Mutational analysis of a minibinder against the AGAP1 GLD domain

A loop tyrosine, approached by two binder helices, marks the site studied here on the GLD domain of Xenopus laevis Arf-GAP with GTPase, ANK repeat and PH domain-containing protein 1 (AGAP1). The binder has 63 residues in four helices. All structures and binding changes are computed, not measured.

Target sequence: RSVPELKVGIVGNLASGKSALVHRYLTGTYVQEESPEGGRFKKEIVVDGQSYLLLIRDEGGPPEAQFAMWVDAVIFVFSLEDEISFQTVYHYYSRLANYRNTSEIPMVLVGTQDAISGSNPRVIDDSRARKLSNDLKRCTYYETCATYGLNVERVFQDVAQKIVATRKKQQLSIG

Starting binder: TVEELKDRVHNSPRAQRLMEQFARGYDDDPDARAVEAKLAEQGRTPSFDDIMRIFALWLARNQ

A model of the two together, with the target as the first chain:
Amino acid sequence: RSVPELKVGIVGNLASGKSALVHRYLTGTYVQEESPEGGRFKKEIVVDGQSYLLLIRDEGGPPEAQFAMWVDAVIFVFSLEDEISFQTVYHYYSRLANYRNTSEIPMVLVGTQDAISGSNPRVIDDSRARKLSNDLKRCTYYETCATYGLNVERVFQDVAQKIVATRKKQQLSIG
Amino acid sequence: TVEELKDRVHNSPRAQRLMEQFARGYDDDPDARAVEAKLAEQGRTPSFDDIMRIFALWLARNQ
């Protein structure tokens, strides 16, 4: 029997750090290069003692209909050091909402800080990030550092757990 | 300060190695667990500045 699949889409602009986040999760290493075309990846994950195949779609642009209908959950990524990447999350959420009822889709929000330096202070303070998380609803917020792997696995573990929980709830409603 | 610690990590290979050690043990770190448990009562996760403060506590324990 095939291993059950969990479909996660990752969206954010080229300044968000999303490609480094995905690369760190998949390989345990840091690469600063962004991928304008994105990509499709897979990794085995264990949730509640069960194996799943996590299918990761790093989307190269705004979410469109095919992406929106494919995902089980979405990770929105912005950089704590980049205002435009933060505003892009609102825009991409609105695009997703055109195609899917977002109350049905688990969501995780990620603020990245991959460069550790006191001379480059964060532009997006905690209250603004928390407000965005609340505005998206059904959204857990994490701050990550791909350079050292801080919170990276947690993001993917949490989104996978949310998908599994949603499926269990739907099964009970049907049954 | 948190900013001074960030600058040390930016500029010092020794501080970078210590940060790598801290990061490898972060999930089991007692200060990280305490801070995360308290924030979880509020429905929150640690900010990056919270993590740097935990790193500062880790440094104090390991010196």

That tyrosine, Tyr148, forms a largely nonpolar target surface with Ile116 and Leu150, which the binder covers with Val9, Met19, Ala23, Tyr26, Phe48 and Ile51. Target Asp126, Arg130 and Arg154 add charge. Each step mutates the best design so far, called the parent.

1. If the binder takes on E20V + T45V + F48R, its engagement with the target is predicted to be greatly impaired. The variant cannot be placed reliably. In the parent, Thr45 hydrogen-bonds to the backbone of target Tyr141, and Phe48 lies against target Gln113, Ile116 and Cys145. Losing the hydroxyl or replacing the ring with a charge could each be costly, but neither is isolated. The starting design stays.

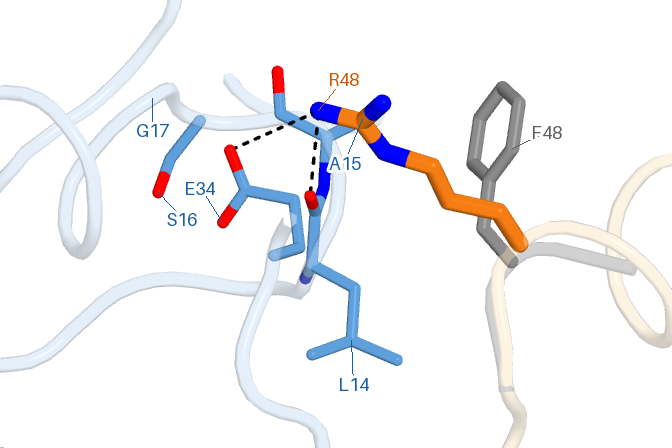
F48R near target Leu14, Ala15, Ser16, Gly17 and Glu34, with the old binder overlaid on the new pose (old side chain gray, new orange, target blue). Here and below, any dashes link polar atoms that lie close in one sampled model; the text goes by what most predictions agree on, which may be fewer bonds.

2. By the model's reckoning, the D27E variant is a slightly stronger binder than the parent. Asp27 in helix 2 forms a salt bridge with target Arg154, whereas the longer glutamate rests against that arginine. Binder Lys6 also reaches target Gly118. These shifts do not clearly explain the small gain. D27E is carried forward.

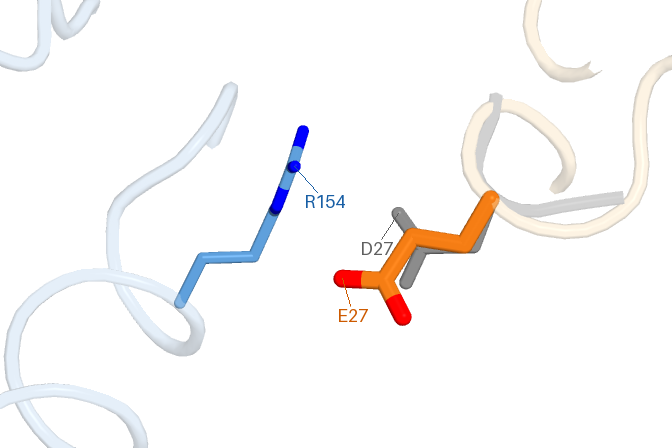
D27E beside target Arg154.

3. With E3V + Y26F + D49E, the binder's modelled hold on the target is essentially unchanged. Position 3 remains peripheral, and Phe26 still meets target Leu150. Glu49 in helix 4 pairs with target Arg122 but also approaches target Glu143, so attraction and repulsion may cancel. The parent is retained.

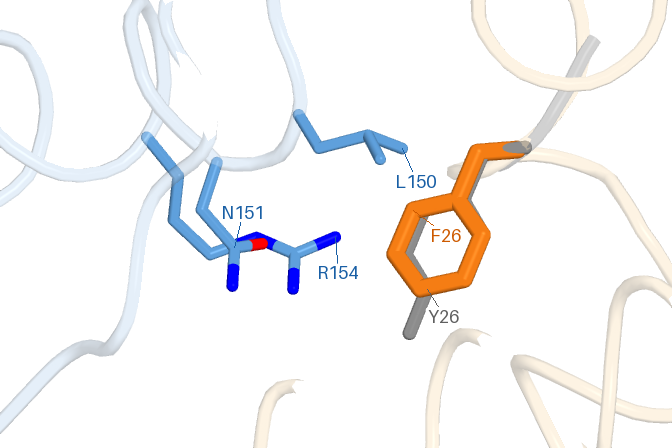
Y26F with target Leu150, Asn151 and Arg154.

4. H10S + E20K + Y26F is expected to be neutral for binding, relative to the parent. Ser10 in helix 1 keeps contact with target Ser117 but loses histidine's hydrogen bond to the target Ile116 backbone. Lys20 lies against target Tyr148 as glutamate does, suggesting that charge matters little there, and Phe26 preserves its ring contact. None is kept.

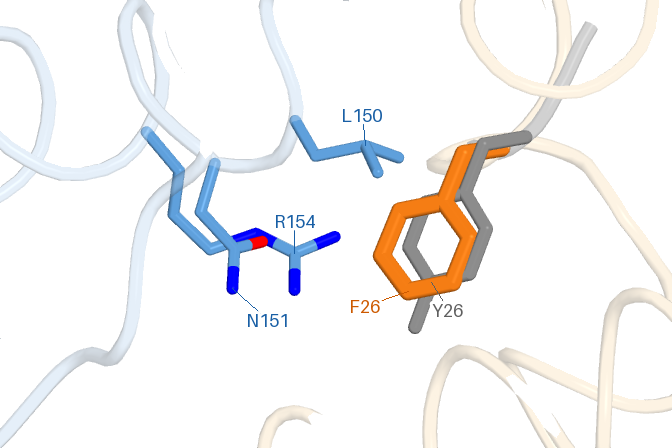
Y26F and the nearby target residues Leu150, Asn151 and Arg154.

5. If the binder acquires T45M + P46D + M52N, its predicted engagement is severely impaired. No dependable pose emerges, and the variant is discarded. Pro46 and Met52 only graze the target in the parent, while Thr45 engages target Tyr141 and Tyr142. As in step 1, loss of this loop threonine is a suspect, although the other mutations could disturb the fold.

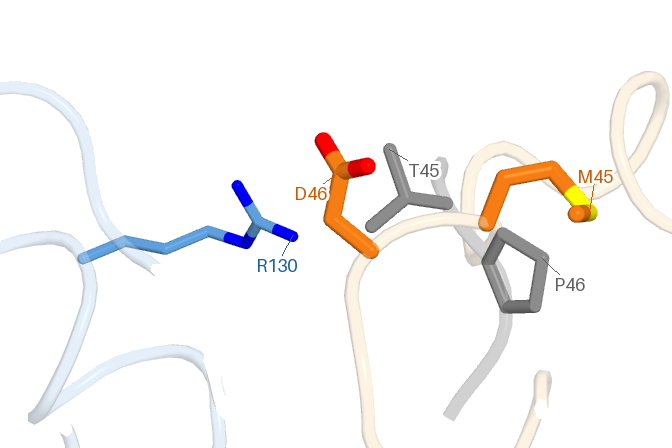
T45M and P46D near target Arg130, with the old binder overlaid on the new pose.

6. The model rates the D7Y + E20V + R44D variant a weaker binder than the parent. Loop residue Asp44 turns a repulsion with target Arg130 into a salt bridge, and Val20 still meets target Tyr148. However, Tyr7 loses aspartate's hydrogen bonds to the backbone of target Gly118 and Ser119, and binder Asp50 nears the like-charged target Asp126. These costs may outweigh the new pair, and the set is dropped.

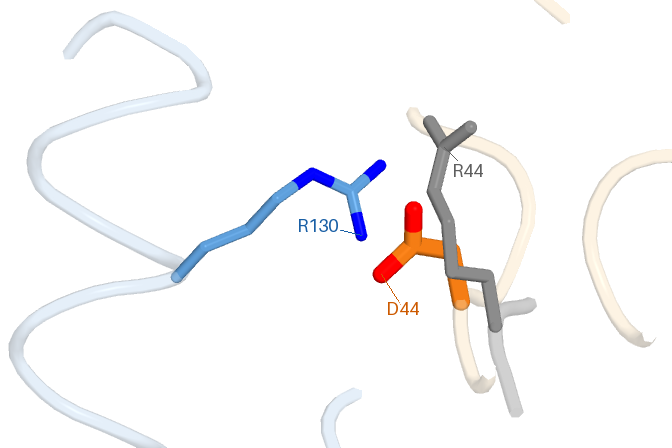
R44D beside target Arg130.

7. With Y26F alone, the computed hold stays about the same. Either ring on helix 2 sits against target Leu150, so the tyrosine hydroxyl appears dispensable. The parent keeps Tyr26.

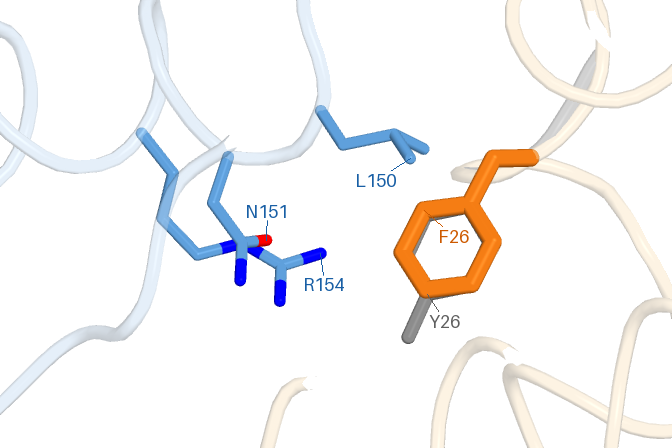
Y26F alongside target Leu150, Asn151 and Arg154.

8. Relative to the parent, Y26L is predicted to be detrimental to binding. Leucine scarcely reaches target Leu150, and binder Ala23 loses its contact with that residue too. Since phenylalanine is tolerated, the position seems to need the reach and broad face of a ring, beyond simple hydrophobicity. Tyr26 stays.

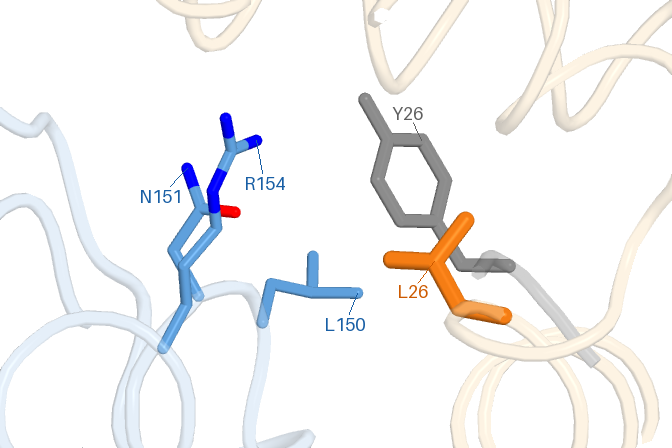
Y26L with target Leu150, Asn151 and Arg154.

9. If the binder takes on M19V, its engagement is expected to weaken. Valine in helix 2 still touches target Tyr148, but binder Ala23 loses that contact and Asp7 loses its bond to target Ser119. The short, branched side chain may reseat the binder, with new contacts from its Gln16 and Phe22 failing to compensate. Met19 is retained.

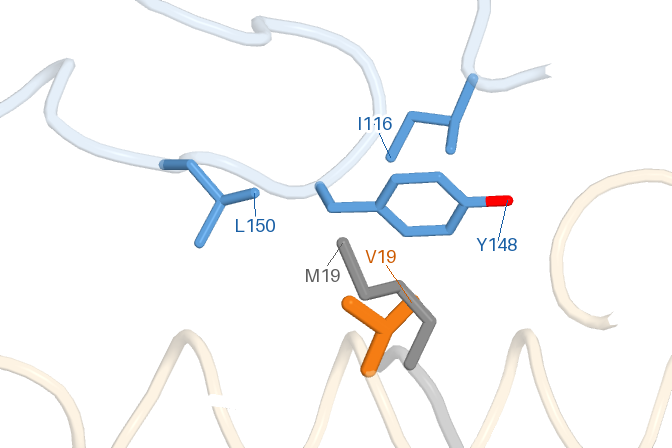
M19V among target Ile116, Tyr148 and Leu150.

10. By the model's estimate, the E36N variant binds more strongly than the parent. Position 36 in helix 3 trades a salt bridge with target Arg154 for a hydrogen bond, while binder Glu27 gains a salt bridge to the same arginine. One acid and one neutral partner may suit it better here than two competing acids. E36N is carried forward.

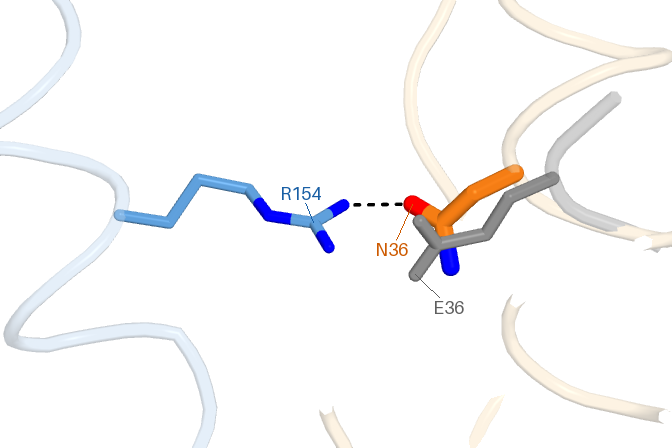
E36N beside target Arg154.

11. With E20A, the predicted hold is effectively unchanged. Alanine in helix 2 still contacts target Tyr148, implying that the part of the residue nearest the backbone is enough. The parent keeps Glu20.

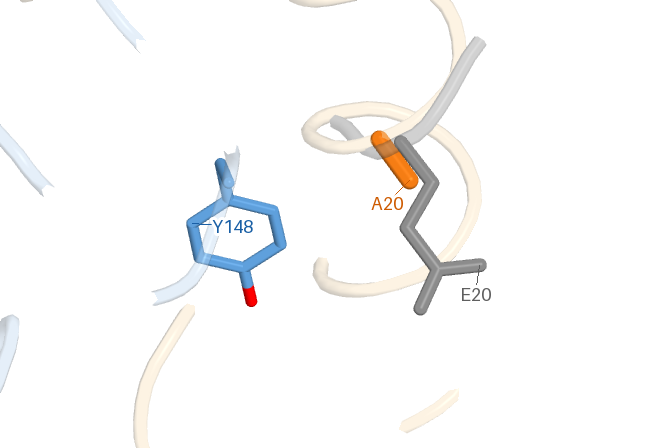
E20A beside target Tyr148.

12. A15I + L39H + P46A is computed to be neutral for binding. Positions 15 and 39 make no lasting target contact, and Ala46, like proline, only brushes target Asn151. The target Tyr141 backbone gains a hydrogen bond with binder Gly43 and loses one with Thr45, perhaps an even exchange. The mutations are not kept.

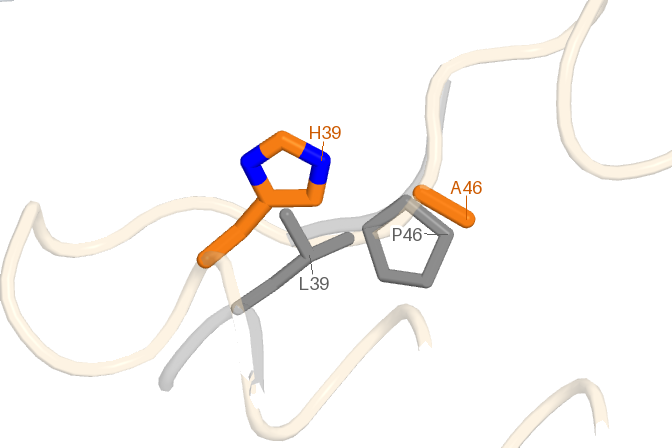
P46A and L39H, with no target residue close enough to be drawn.

13. If the binder adopts P46S, its modelled engagement is preserved. Both residues sit at the fringe of target Glu143 and Asn151, and the binder loop apparently does not depend on proline's rigidity. The parent stands.

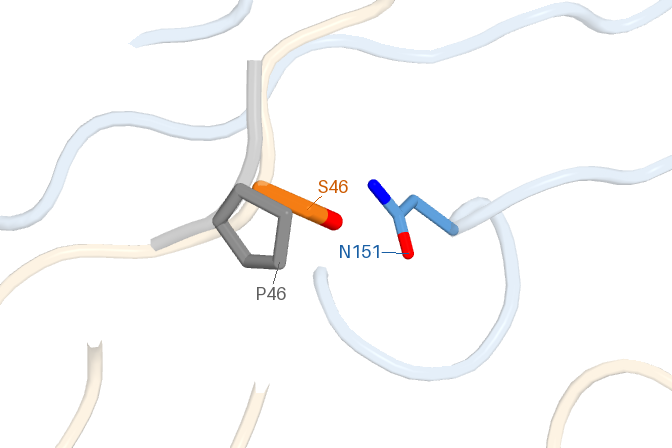
P46S near target Asn151.

14. In the model, the N36E + L39H + W58F variant is a stronger binder than the parent. Glu36 takes back the salt bridge to target Arg154 from Glu27. Binder Met52 settles against target Ile116, and the Thr45 backbone bonds to target Arg130. Neither His39 in helix 3 nor Phe58 in helix 4 steadily contacts the target, so they may act through helix packing, but no single mutation can be credited. All three are carried forward.

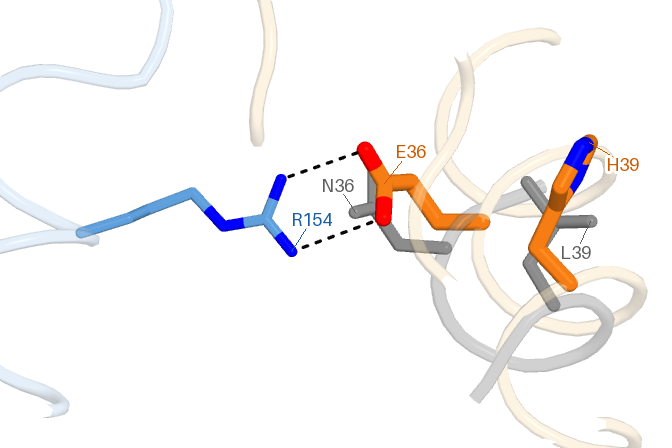
N36E and L39H with target Arg154.

15. With D7H, the expected hold is about the same. Histidine in helix 1 gives up the hydrogen bond to the backbone of target Gly118. That bond therefore seems to contribute little in this parent, which cautions against blaming D7Y alone in step 6. Asp7 stays.

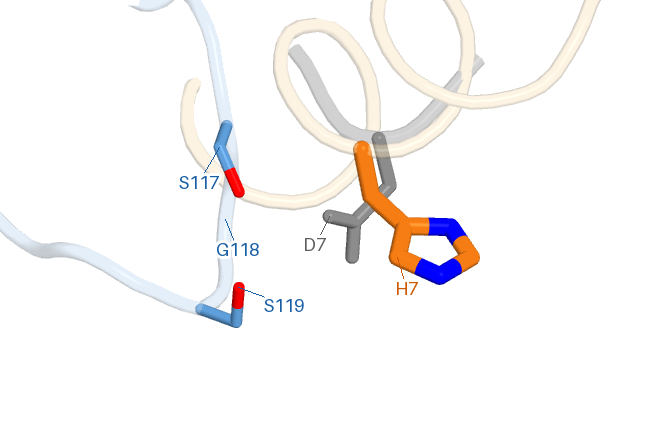
D7H near target Ser117, Gly118 and Ser119.

16. S47R is predicted to be neutral relative to the parent. Where the loop serine hardly reaches the target, arginine lies along target Tyr141 and Glu143 and pairs with Asp126. It also approaches the positive target Arg130, and binder Thr45, Phe48 and Met52 lose contacts, plausibly offsetting the gain. Ser47 is retained.

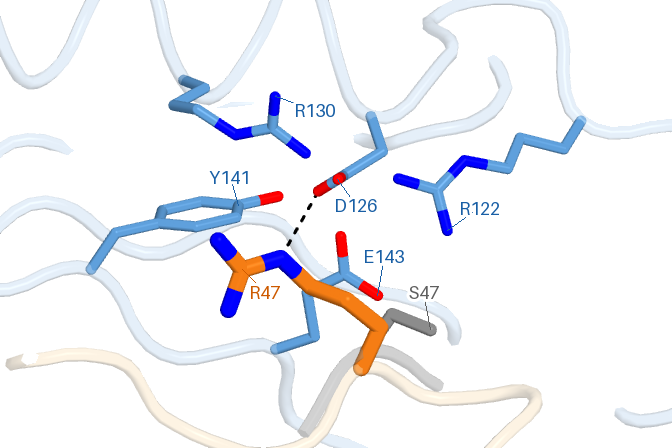
S47R among target Arg122, Asp126, Arg130, Tyr141 and Glu143.

17. If the binder takes on E36N in this parent, its engagement is expected to be preserved. A hydrogen bond again replaces the salt bridge to target Arg154, but binder Glu27 now only rests against the arginine without pairing. That difference may explain why the gain of step 10 does not recur. Glu36 stays.

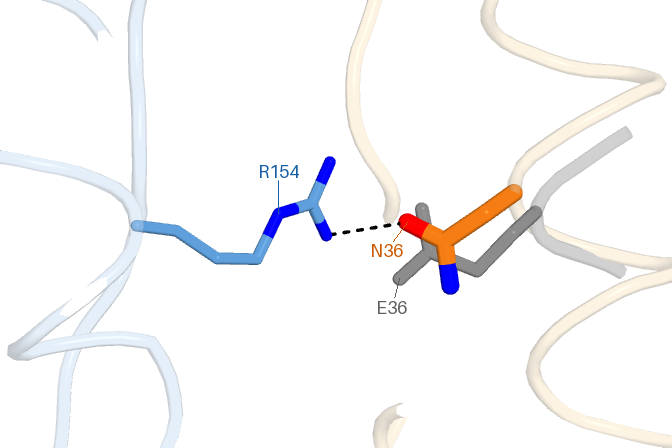
E36N with target Arg154.

18. By the model's reckoning, the E36L variant is a far weaker binder than the parent. Leucine offers target Arg154 neither a charge nor a hydrogen bond, and binder Phe48 and Met52 lose contact with target Cys145 and Ile116, respectively. Since asparagine serves well, the requirement appears to be a polar partner, charged or not. The mutation is discarded.

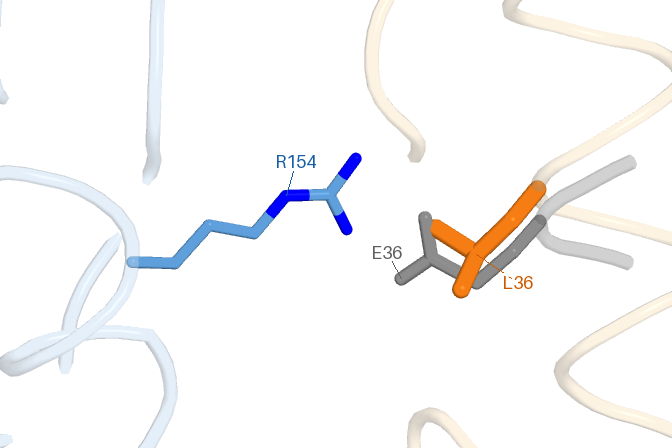
E36L beside target Arg154.

19. With N11D + E20A + L57A, the computed hold is essentially unchanged. Position 11 in helix 1 and position 57 in helix 4 have no persistent target contact before or after, and Ala20 again meets target Tyr148. The parent is retained.

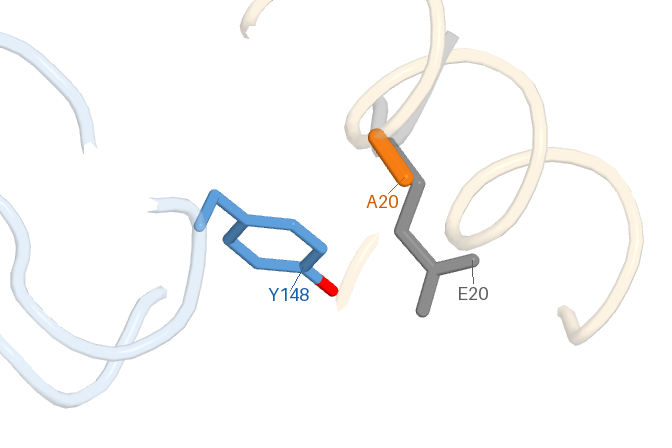
E20A next to target Tyr148.

The best design is that of step 14, which has a confidently modelled interface and is predicted to bind far better than the start. Because position 36 returns to glutamate, its net mutations are D27E + L39H + W58F.

Final binder: TVEELKDRVHNSPRAQRLMEQFARGYEDDPDARAVEAKHAEQGRTPSFDDIMRIFALFLARNQ

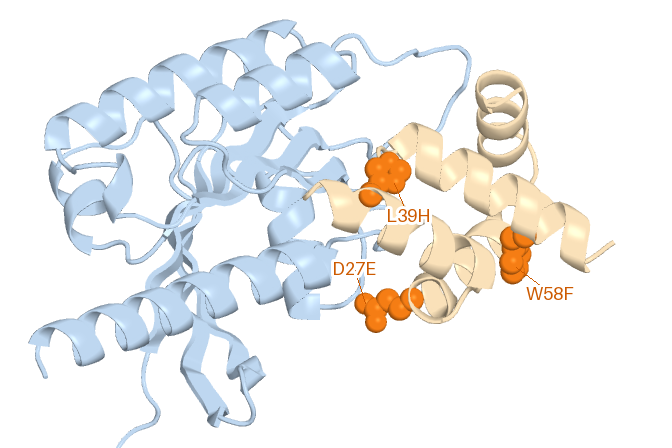
The final complex, with the target pale blue, the binder pale orange and side chains that differ from the start as orange spheres.

The predictions favor a binder that covers target Tyr148 and Leu150 with methionine at position 19 and an aromatic ring at 26, and offers target Arg154 a polar partner, glutamate or asparagine, at 36. They also favor keeping binder Thr45 against the target strand at Tyr141 and Tyr142, and binder Phe48 and Met52 against target Ile116, although this evidence comes only from combined mutations. The same caveat applies to binder His39 and Phe58, outside the interface.

Binder positions 20 and 46 appear permissive, and added salt bridges from 44, 47 or 49 bring no net predicted gain in the variants tried. The changes to avoid are valine at 19, leucine at 26 and especially at 36, and combinations that remove Thr45 while placing charged or polar residues at 48 or 52.